Shaping a minibinder for TapY2

A lysine sits in a loop of TapY2, offering a partner both a positive charge and a long, greasy stem. Nearby lie an exposed strand and the tail of the chain. Our target is this TapY2 family type IVa secretion system protein from Thalassotalea, possibly just one domain of it, and our binder has 82 residues.

Target sequence: MVIRTLICLTALFCSTNALAAQKQEMKCYVKDATGVDGIYLINSLQARIPYLKTDLVGKKFTKGLAKNRRIEQVVECVKETDEFDNVIARQLDRQTLR

Starting binder: GDLVEVYFDDGGVEYPPFSARASSTRRIFRSIAREIKRIDPSATTATLDATIYQYRVENGRARFIAERNYHLRLDGNRVRAQ

Co-folded model of the target and the binder:
């Protein structure tokens, strides 16, 4: 029966999709409007990785000493385990706590 | 170590933010576990979201280095990122 097959496939696909909806640790070299730069670390859904450079623009730091700063530019995003191509990003990345 | 600020974003229990000096992620997680246990000594399992800001302090000024966003799990006396 098509409905029963669809329900079974949906349940199997939901389980498979939950496992396939893996996150990837990403790091992005970003700048605010004054040119101050930093590293933004995020555990991103795989499906959102191609959009990180756009998704992060306009995001505000809402707390702490960084309050009211906003990401104006995303220069480069890579997997957390990869090296940035940008030299400044590599220098900043070496300062991040591991 | 660098200056870190730790903020929590959960829907149930409000843990107060805190700051610390840290030289590693392990030390930050240890500090988070300590704060959770200070507030609720009976806690053995919990999930919570944290935003961690890292600054380098130079000549009395804090320079932003990084923001991290973690989904955290307390398991016993230890905190881990998920």
């Amino acid at each position: 029966m098509v409905i029963r097959t669809l329900i079974c496939l949906t349940a199997l696909f939901c389980s498979t999709n939950a496992l396939a909806a893996q996150k990837q640790e990403m790091k992005c070299y970003v700048k605010d409007a004054t040119g101050v730069d930093g590293i933004y670390l995020i555990n991103s859904l795989q499906a959102r990785i191609p959009y990180l450079k756009t998704d992060l623009v306009g995001k505000k730091f809402t707390k702490g000493l960084a309050k009211n700063r906003r990401i104006e530019q995303v220069v480069e995003c890579v997997k957390e385990t990869d090296e940035f191509d940008n030299v400044i990003a590599r220098q900043l990345d070496r300062q991040t706590l591991r | 170590g660098d200056l870190v600020e730790v903020y929590f974003d959960d829907g149930g229990v409000e843990y107060p933010p805190f700051s610390a000096r840290a030289s590693s992620t392990r030390r930050i997680f240890r500090s988070i576990a300590r704060e959770i246990k200070r507030i609720d000594p009976s806690a053995t399992t919990a999930t919570l979201d944290a935003t961690i800001y890292q600054y380098r302090v130079e000549n009395g000024r804090a320079r932003f280095i990084a923001e991290r966003n973690y989904h955290l799990r307390l398991d016993g006396n230890r905190v881990r990122a998920q």

Every structure and every change in binding here is computed, and none is measured. Each trial makes one or more swaps in the parent, the best binder so far, and is compared with it.

What does Y55F do? Binder Y55, on strand 3, lies against target L65 and hydrogen bonds to the backbone of target L65 and A66. Predicted binding is reduced, and the variant has no reliable docked position. Phenylalanine lacks only the hydroxyl, which probably helps anchor the starting design.

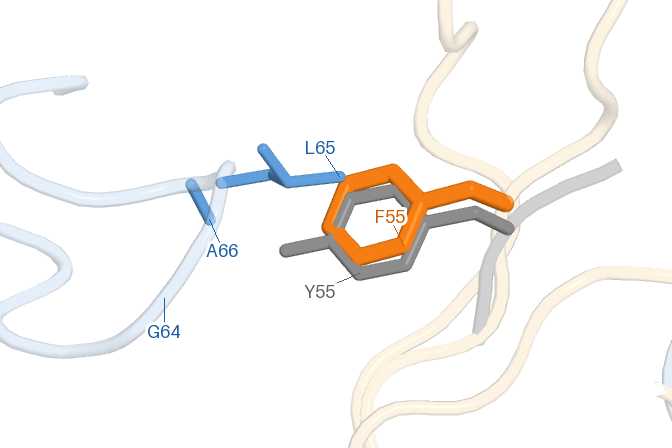
Y55F beside target G64, L65 and A66, with the old side chain gray, the new one orange and target residues blue. These views use one predicted model apiece and draw its polar contacts as dashes; the text goes by what most predictions agree on, which may be fewer bonds.

How about E5F with I65A? Binder E5, on strand 1, touches target G64 and L65 and bonds to the latter's backbone. Binder I65, on strand 4, pairs backbones with target I39 and rests against Q95 and T96. The modelled interaction gets much weaker, with no clear pose. Lost hydrogen bonding or lost packing could be responsible.

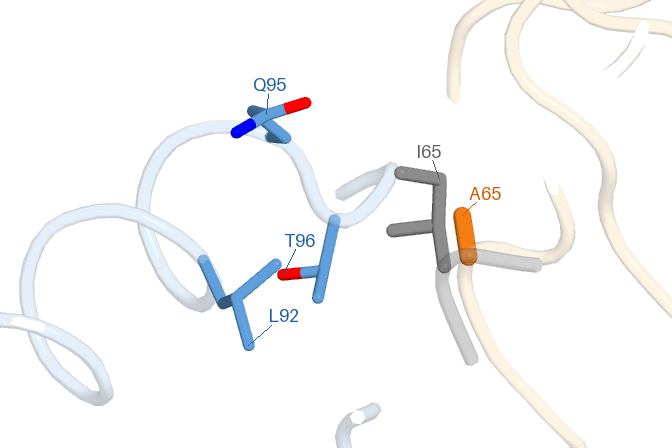
I65A overlaid on the parent's pose, near target L92, Q95 and T96.

What if E5S comes with Q54E? Binder E5 meets the target loop as before, while Q54, on strand 3, lies along target T96 and L97 and hydrogen bonds to the backbone of Q95 and L97. This variant is predicted to bind far more weakly and cannot be placed confidently. Serine may be too short, and glutamate cannot donate hydrogen bonds as glutamine does.

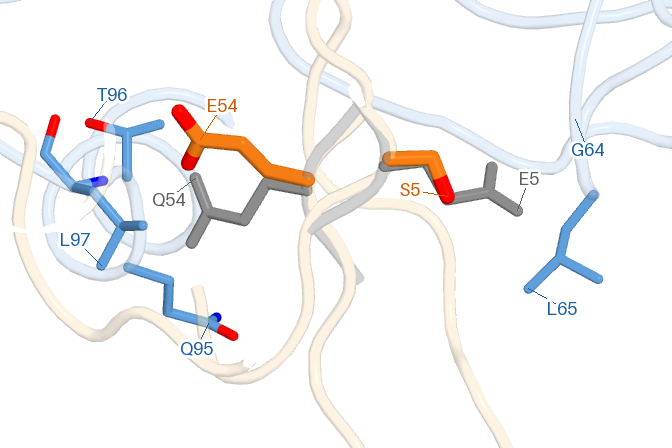
Q54E and E5S overlaid on the parent's pose, with target G64, L65 and Q95 to L97.

Where do D2N and Y53D lead? Binder D2, on strand 1, only grazes target Q95 and L97, while Y53, on strand 3, rests against target F61, K63 and A66. Predicted binding is improved, and this becomes the parent. N2 now contacts target L97, and D53 bonds to the backbone of target K63, the loop lysine. Binder T51 also engages that lysine and binder R63 forms a salt bridge with target D37, though binder E5 and Y55 lose their bonds to target L65. A small acid may let the positively charged loop settle differently, but neither swap is tested alone.

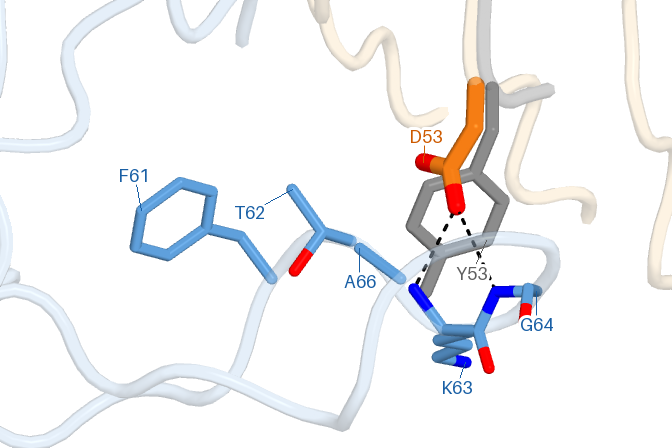
Y53D beside target F61, T62, K63, G64 and A66.

What happens with F64H? Binder F64, on strand 4, nestles against target G38, F61 and T62. The modelled interaction gets weaker. Histidine keeps F61 and T62 and reaches target A66 and R69, but leaves G38, and binder T51 loses its bond to target K63. This patch seems to prefer a larger, less polar ring, even at the cost of hydrogen bonds.

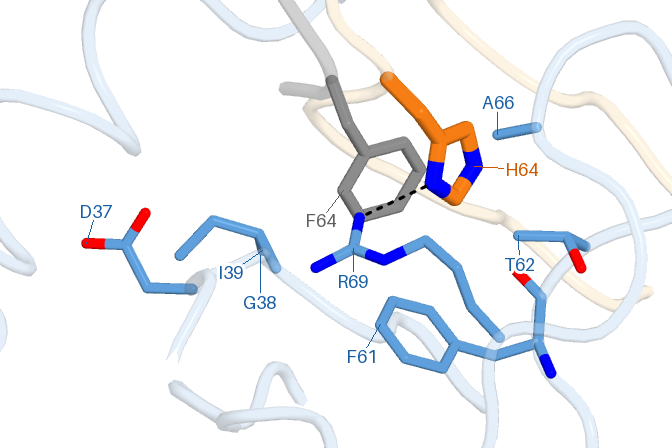
F64H among target G38, F61, T62, A66 and R69.

What about Q54Y, at the glutamine that bonds to the backbone of target Q95 and L97? Predicted binding is sharply reduced, and no dependable pose emerges. A bulky ring probably cannot reproduce the amide's fit against the tail.

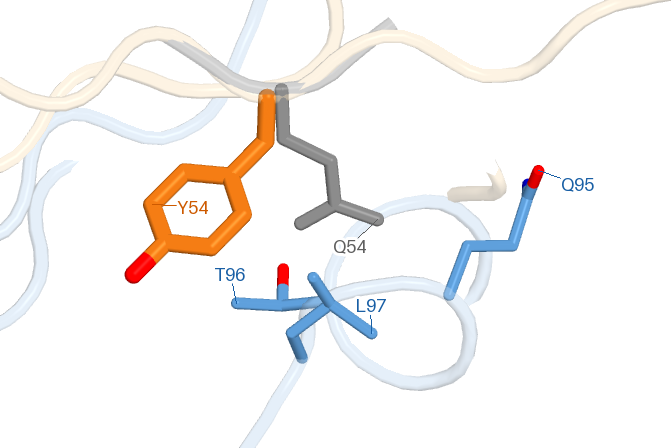
Q54Y overlaid on the parent's pose, beside target Q95, T96 and L97.

How do F64L, A66R and N69R fare together? All are on binder strand 4, where F64 covers the target F61 patch, A66 touches target I39 and N69 hydrogen bonds to target Y40. The trio is predicted to bind much more weakly, and its placement is uncertain. Losing the ring or crowding the paired strands with arginines could each explain it.

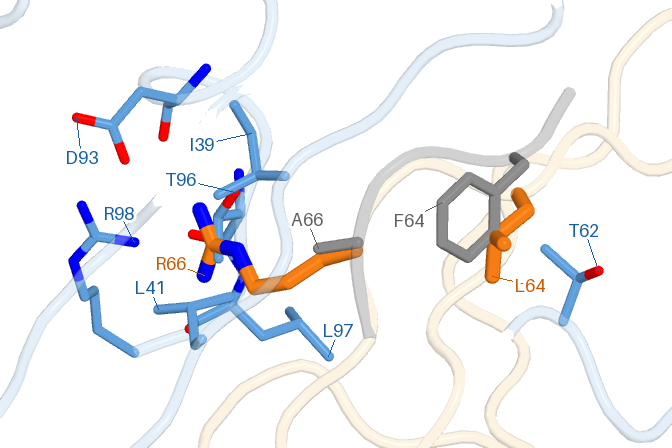
F64L and A66R overlaid on the parent's pose, near target I39, L41, T62 and T96.

And D53N, R56Q and N69L? Binder D53 bonds to the backbone of target K63, R56 on strand 3 to target Q95, and N69 to target Y40. Predicted binding is reduced. N53 keeps its bond, but Q56 and L69 merely brush their partners, and binder T51 loses its bond to the lysine. Removing a negative charge near that lysine is one possible cause, although binder E14 gains a salt bridge to it.

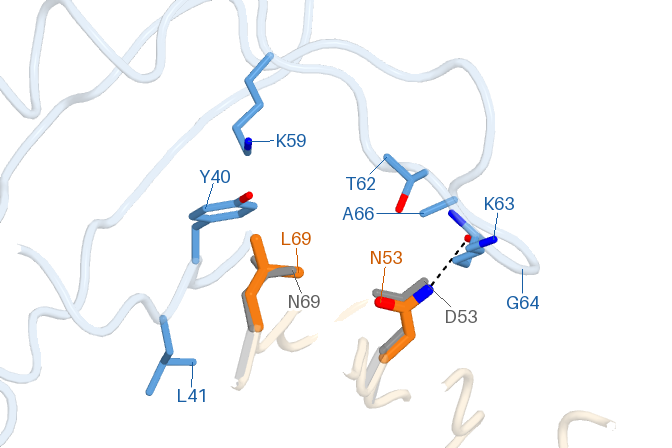
D53N and N69L with target Y40, L41, T62 and K63.

What comes of R63M, I65V and R68K? On strand 4, binder R63 forms a salt bridge with target D37, I65 meets target I39 and Q95, and R68 touches target L41 near the like charge of R98. The modelled interaction gets weaker. V65 and K68 preserve the main contacts, but M63 has no lasting partner. The missing salt bridge is a plausible cause, as is another loss of the bond from binder T51 to target K63.

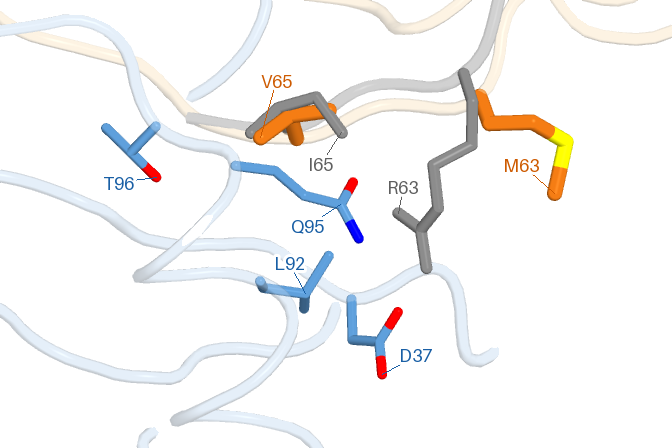
I65V and R63M near target D37, L92, Q95 and T96.

How does the binder take T45R, F64L and N69D? Its T45, on strand 3, makes no regular target contact, while F64 covers the target F61 patch and N69 bonds to target Y40. Predicted binding is greatly reduced, leaving no trustworthy pose. F64L is shared with the earlier trio that lost its pose, which casts suspicion on it without isolating it.

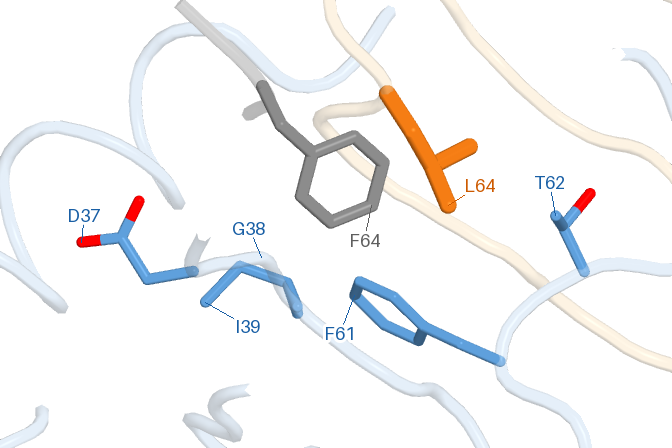
F64L beside target D37, G38, I39, F61 and T62.

What does Y7F change? Binder Y7, on strand 1, leans on target K63 and hydrogen bonds to the backbone of target G64. The variant is predicted to bind more tightly and becomes the parent. F7 lies against both residues, and binder A66 gains contact with target T96. Here the ring's fit against the loop apparently matters more than the hydroxyl's bond.

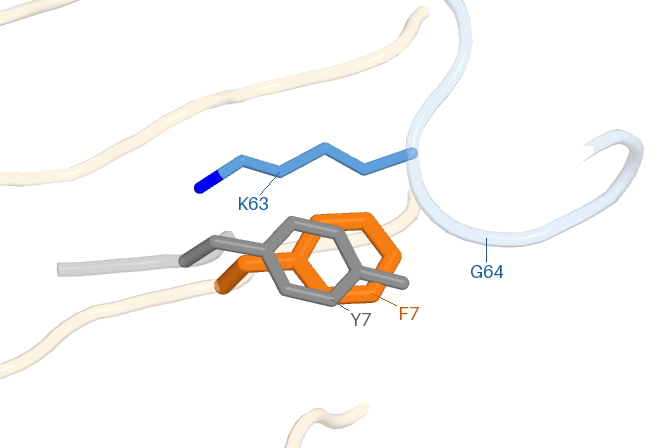
Y7F against target K63 and G64.

What follows from V13L, S19M and D53N? Binder V13, in a loop, and S19, on strand 2, stay clear of the target, while D53 touches target T62 and bonds to the K63 backbone. Predicted binding is reduced. L13 and M19 find no partner, N53 only skims T62, and binder T25 loses its bond to the backbone of target R98. Both variants with D53N do worse, hinting that the charge matters, though each carries other swaps.

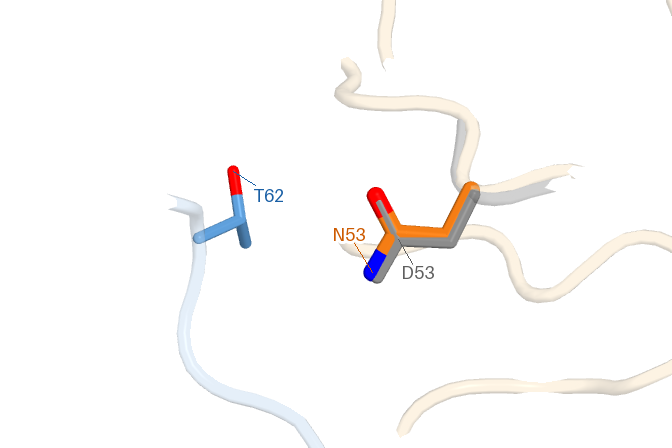
D53N near target T62, with the old binder overlaid on the new pose.

What does Q54E do alone, at the glutamine bonded to the backbone of target Q95 and L97? The modelled interaction gets much weaker. E54 keeps its packing and the L97 bond but loses the Q95 bond. Binder T25 also loses its bond to target R98, and binder R68 its salt bridge to target E25. The two side chains are nearly the same shape, so the likely problem is trading a hydrogen bond donor for a charge.

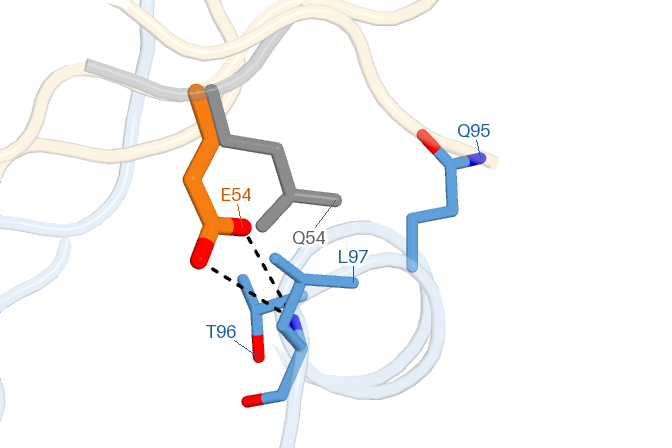
Q54E beside target Q95, T96 and L97.

How about V4L, where the binder's strand 1 valine just reaches target L97? This variant is predicted to bind more weakly. L4 does rest against L97, but binder N2 loses that contact and binder R68 loses its bridge to target E25. The extra bulk may nudge the tail out of a better arrangement.

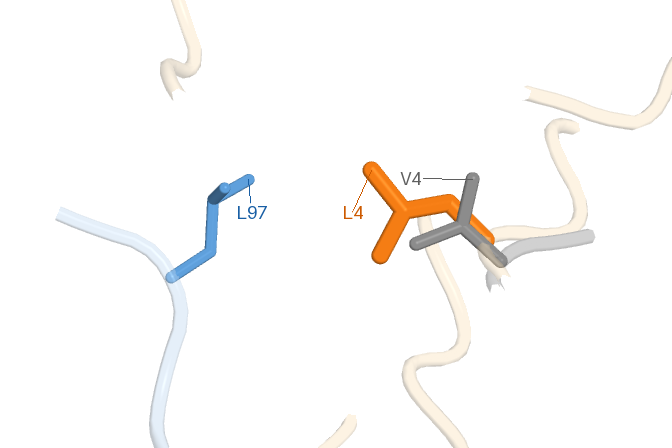
V4L next to target L97.

What do N2D, N69L and A81P bring? Binder N2 touches target L97, N69 by now only brushes target Y40 and L41, and A81, on strand 5, has no target partner. Predicted binding is improved, making this the parent. D2, the original residue, makes only glancing contact, and L69 and P81 make nothing lasting. Elsewhere, binder D9 forms a salt bridge with target K63, binder T25 meets target L97 and binder R56 settles against target Q95. The benefit looks indirect and cannot be assigned to one swap.

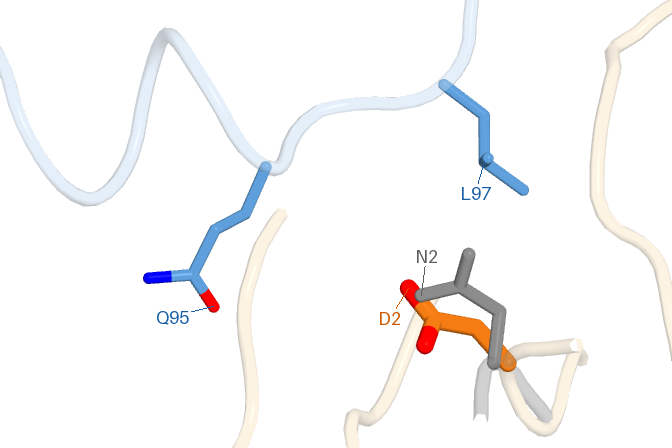
N2D near target Q95 and L97.

What about P17S with R56Q? Binder P17 sits in a loop without target contact, while R56 lies against target Q95 and hydrogen bonds to it. Predicted binding is essentially unchanged, so the parent stays. S17 finds no partner and Q56 hardly reaches Q95, suggesting that the arginine's bond is dispensable.

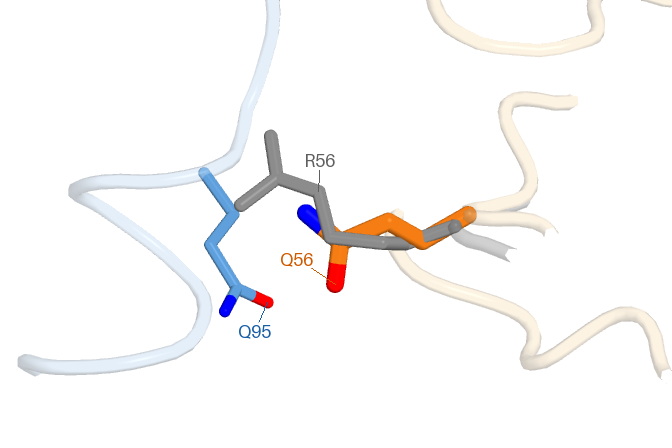
R56Q beside target Q95.

And P17L, at that same loop proline with no target partner? The modelled interaction gets far weaker. Leucine makes no lasting contact either, and the salt bridge to target K63 passes from binder D9 to E14. The contacts do not explain so large a drop. Since serine appears tolerated, leucine's greasy bulk is a likelier cause than the loss of proline.

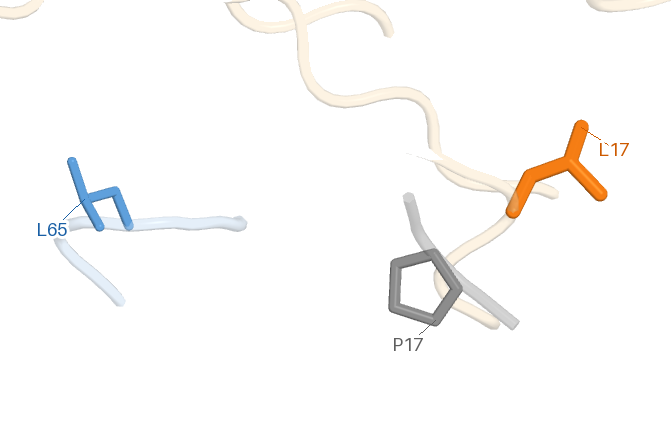
P17L with target L65.

What results from Y55F, R56Q and A62P? Binder Y55 now only grazes target T62, R56 bonds to target Q95, and A62, on strand 4, has no steady partner. Predicted binding is reduced. F55 and P62 both meet target L65, and Q56 touches Q95 without bonding, but binder D9 and T51 lose their contacts with target K63. Packing at L65 may come at the lysine's expense.

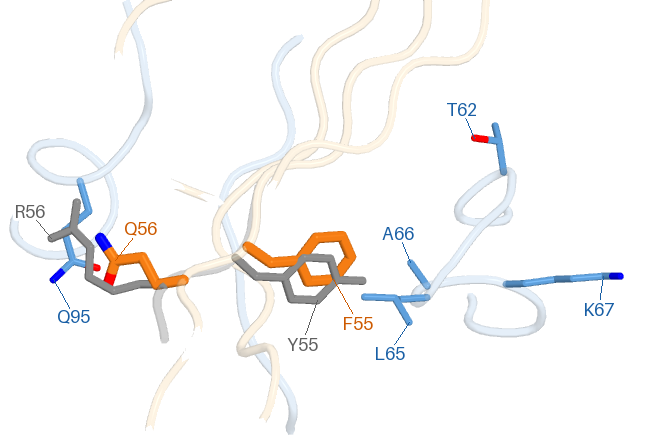
Y55F and R56Q with target T62, L65, A66, K67 and Q95.

The best design is therefore the one from the N2D, N69L and A81P trial. With position 2 restored, it differs from the start by Y7F, Y53D, N69L and A81P. It is predicted to bind far more tightly than the start, through a confidently modelled interface.

Final binder: GDLVEVFFDDGGVEYPPFSARASSTRRIFRSIAREIKRIDPSATTATLDATIDQYRVENGRARFIAERLYHLRLDGNRVRPQ

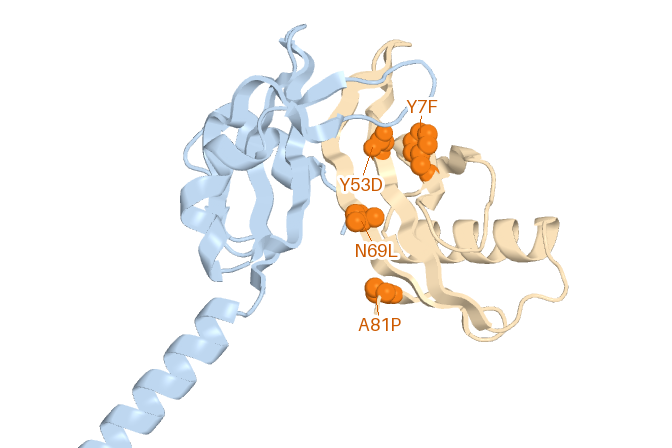
The final complex, with the target pale blue, the binder pale orange and side chains that differ from the start as orange spheres.

For this target, the predictions favor a binder strand that pairs its backbone with target I39 and L41, here through binder I65 and E67. Alongside it, they favor phenylalanine at binder position 64 over target G38, F61 and T62, with binder R68 bridging to target E25. Target K63 is best surrounded, with binder F7 and T51 against it, D9 matching its charge and a small acid, D53, at its backbone. The target's tail calls for a neutral amide at binder position 54, with binder T25 holding the backbone of target R98.

The predictions argue against an acid or a ring at binder position 54, histidine and possibly leucine at 64, and leucine at 4 or 17. They also favor keeping binder Y55, and they suggest caution about any new contact that costs the hold on target K63.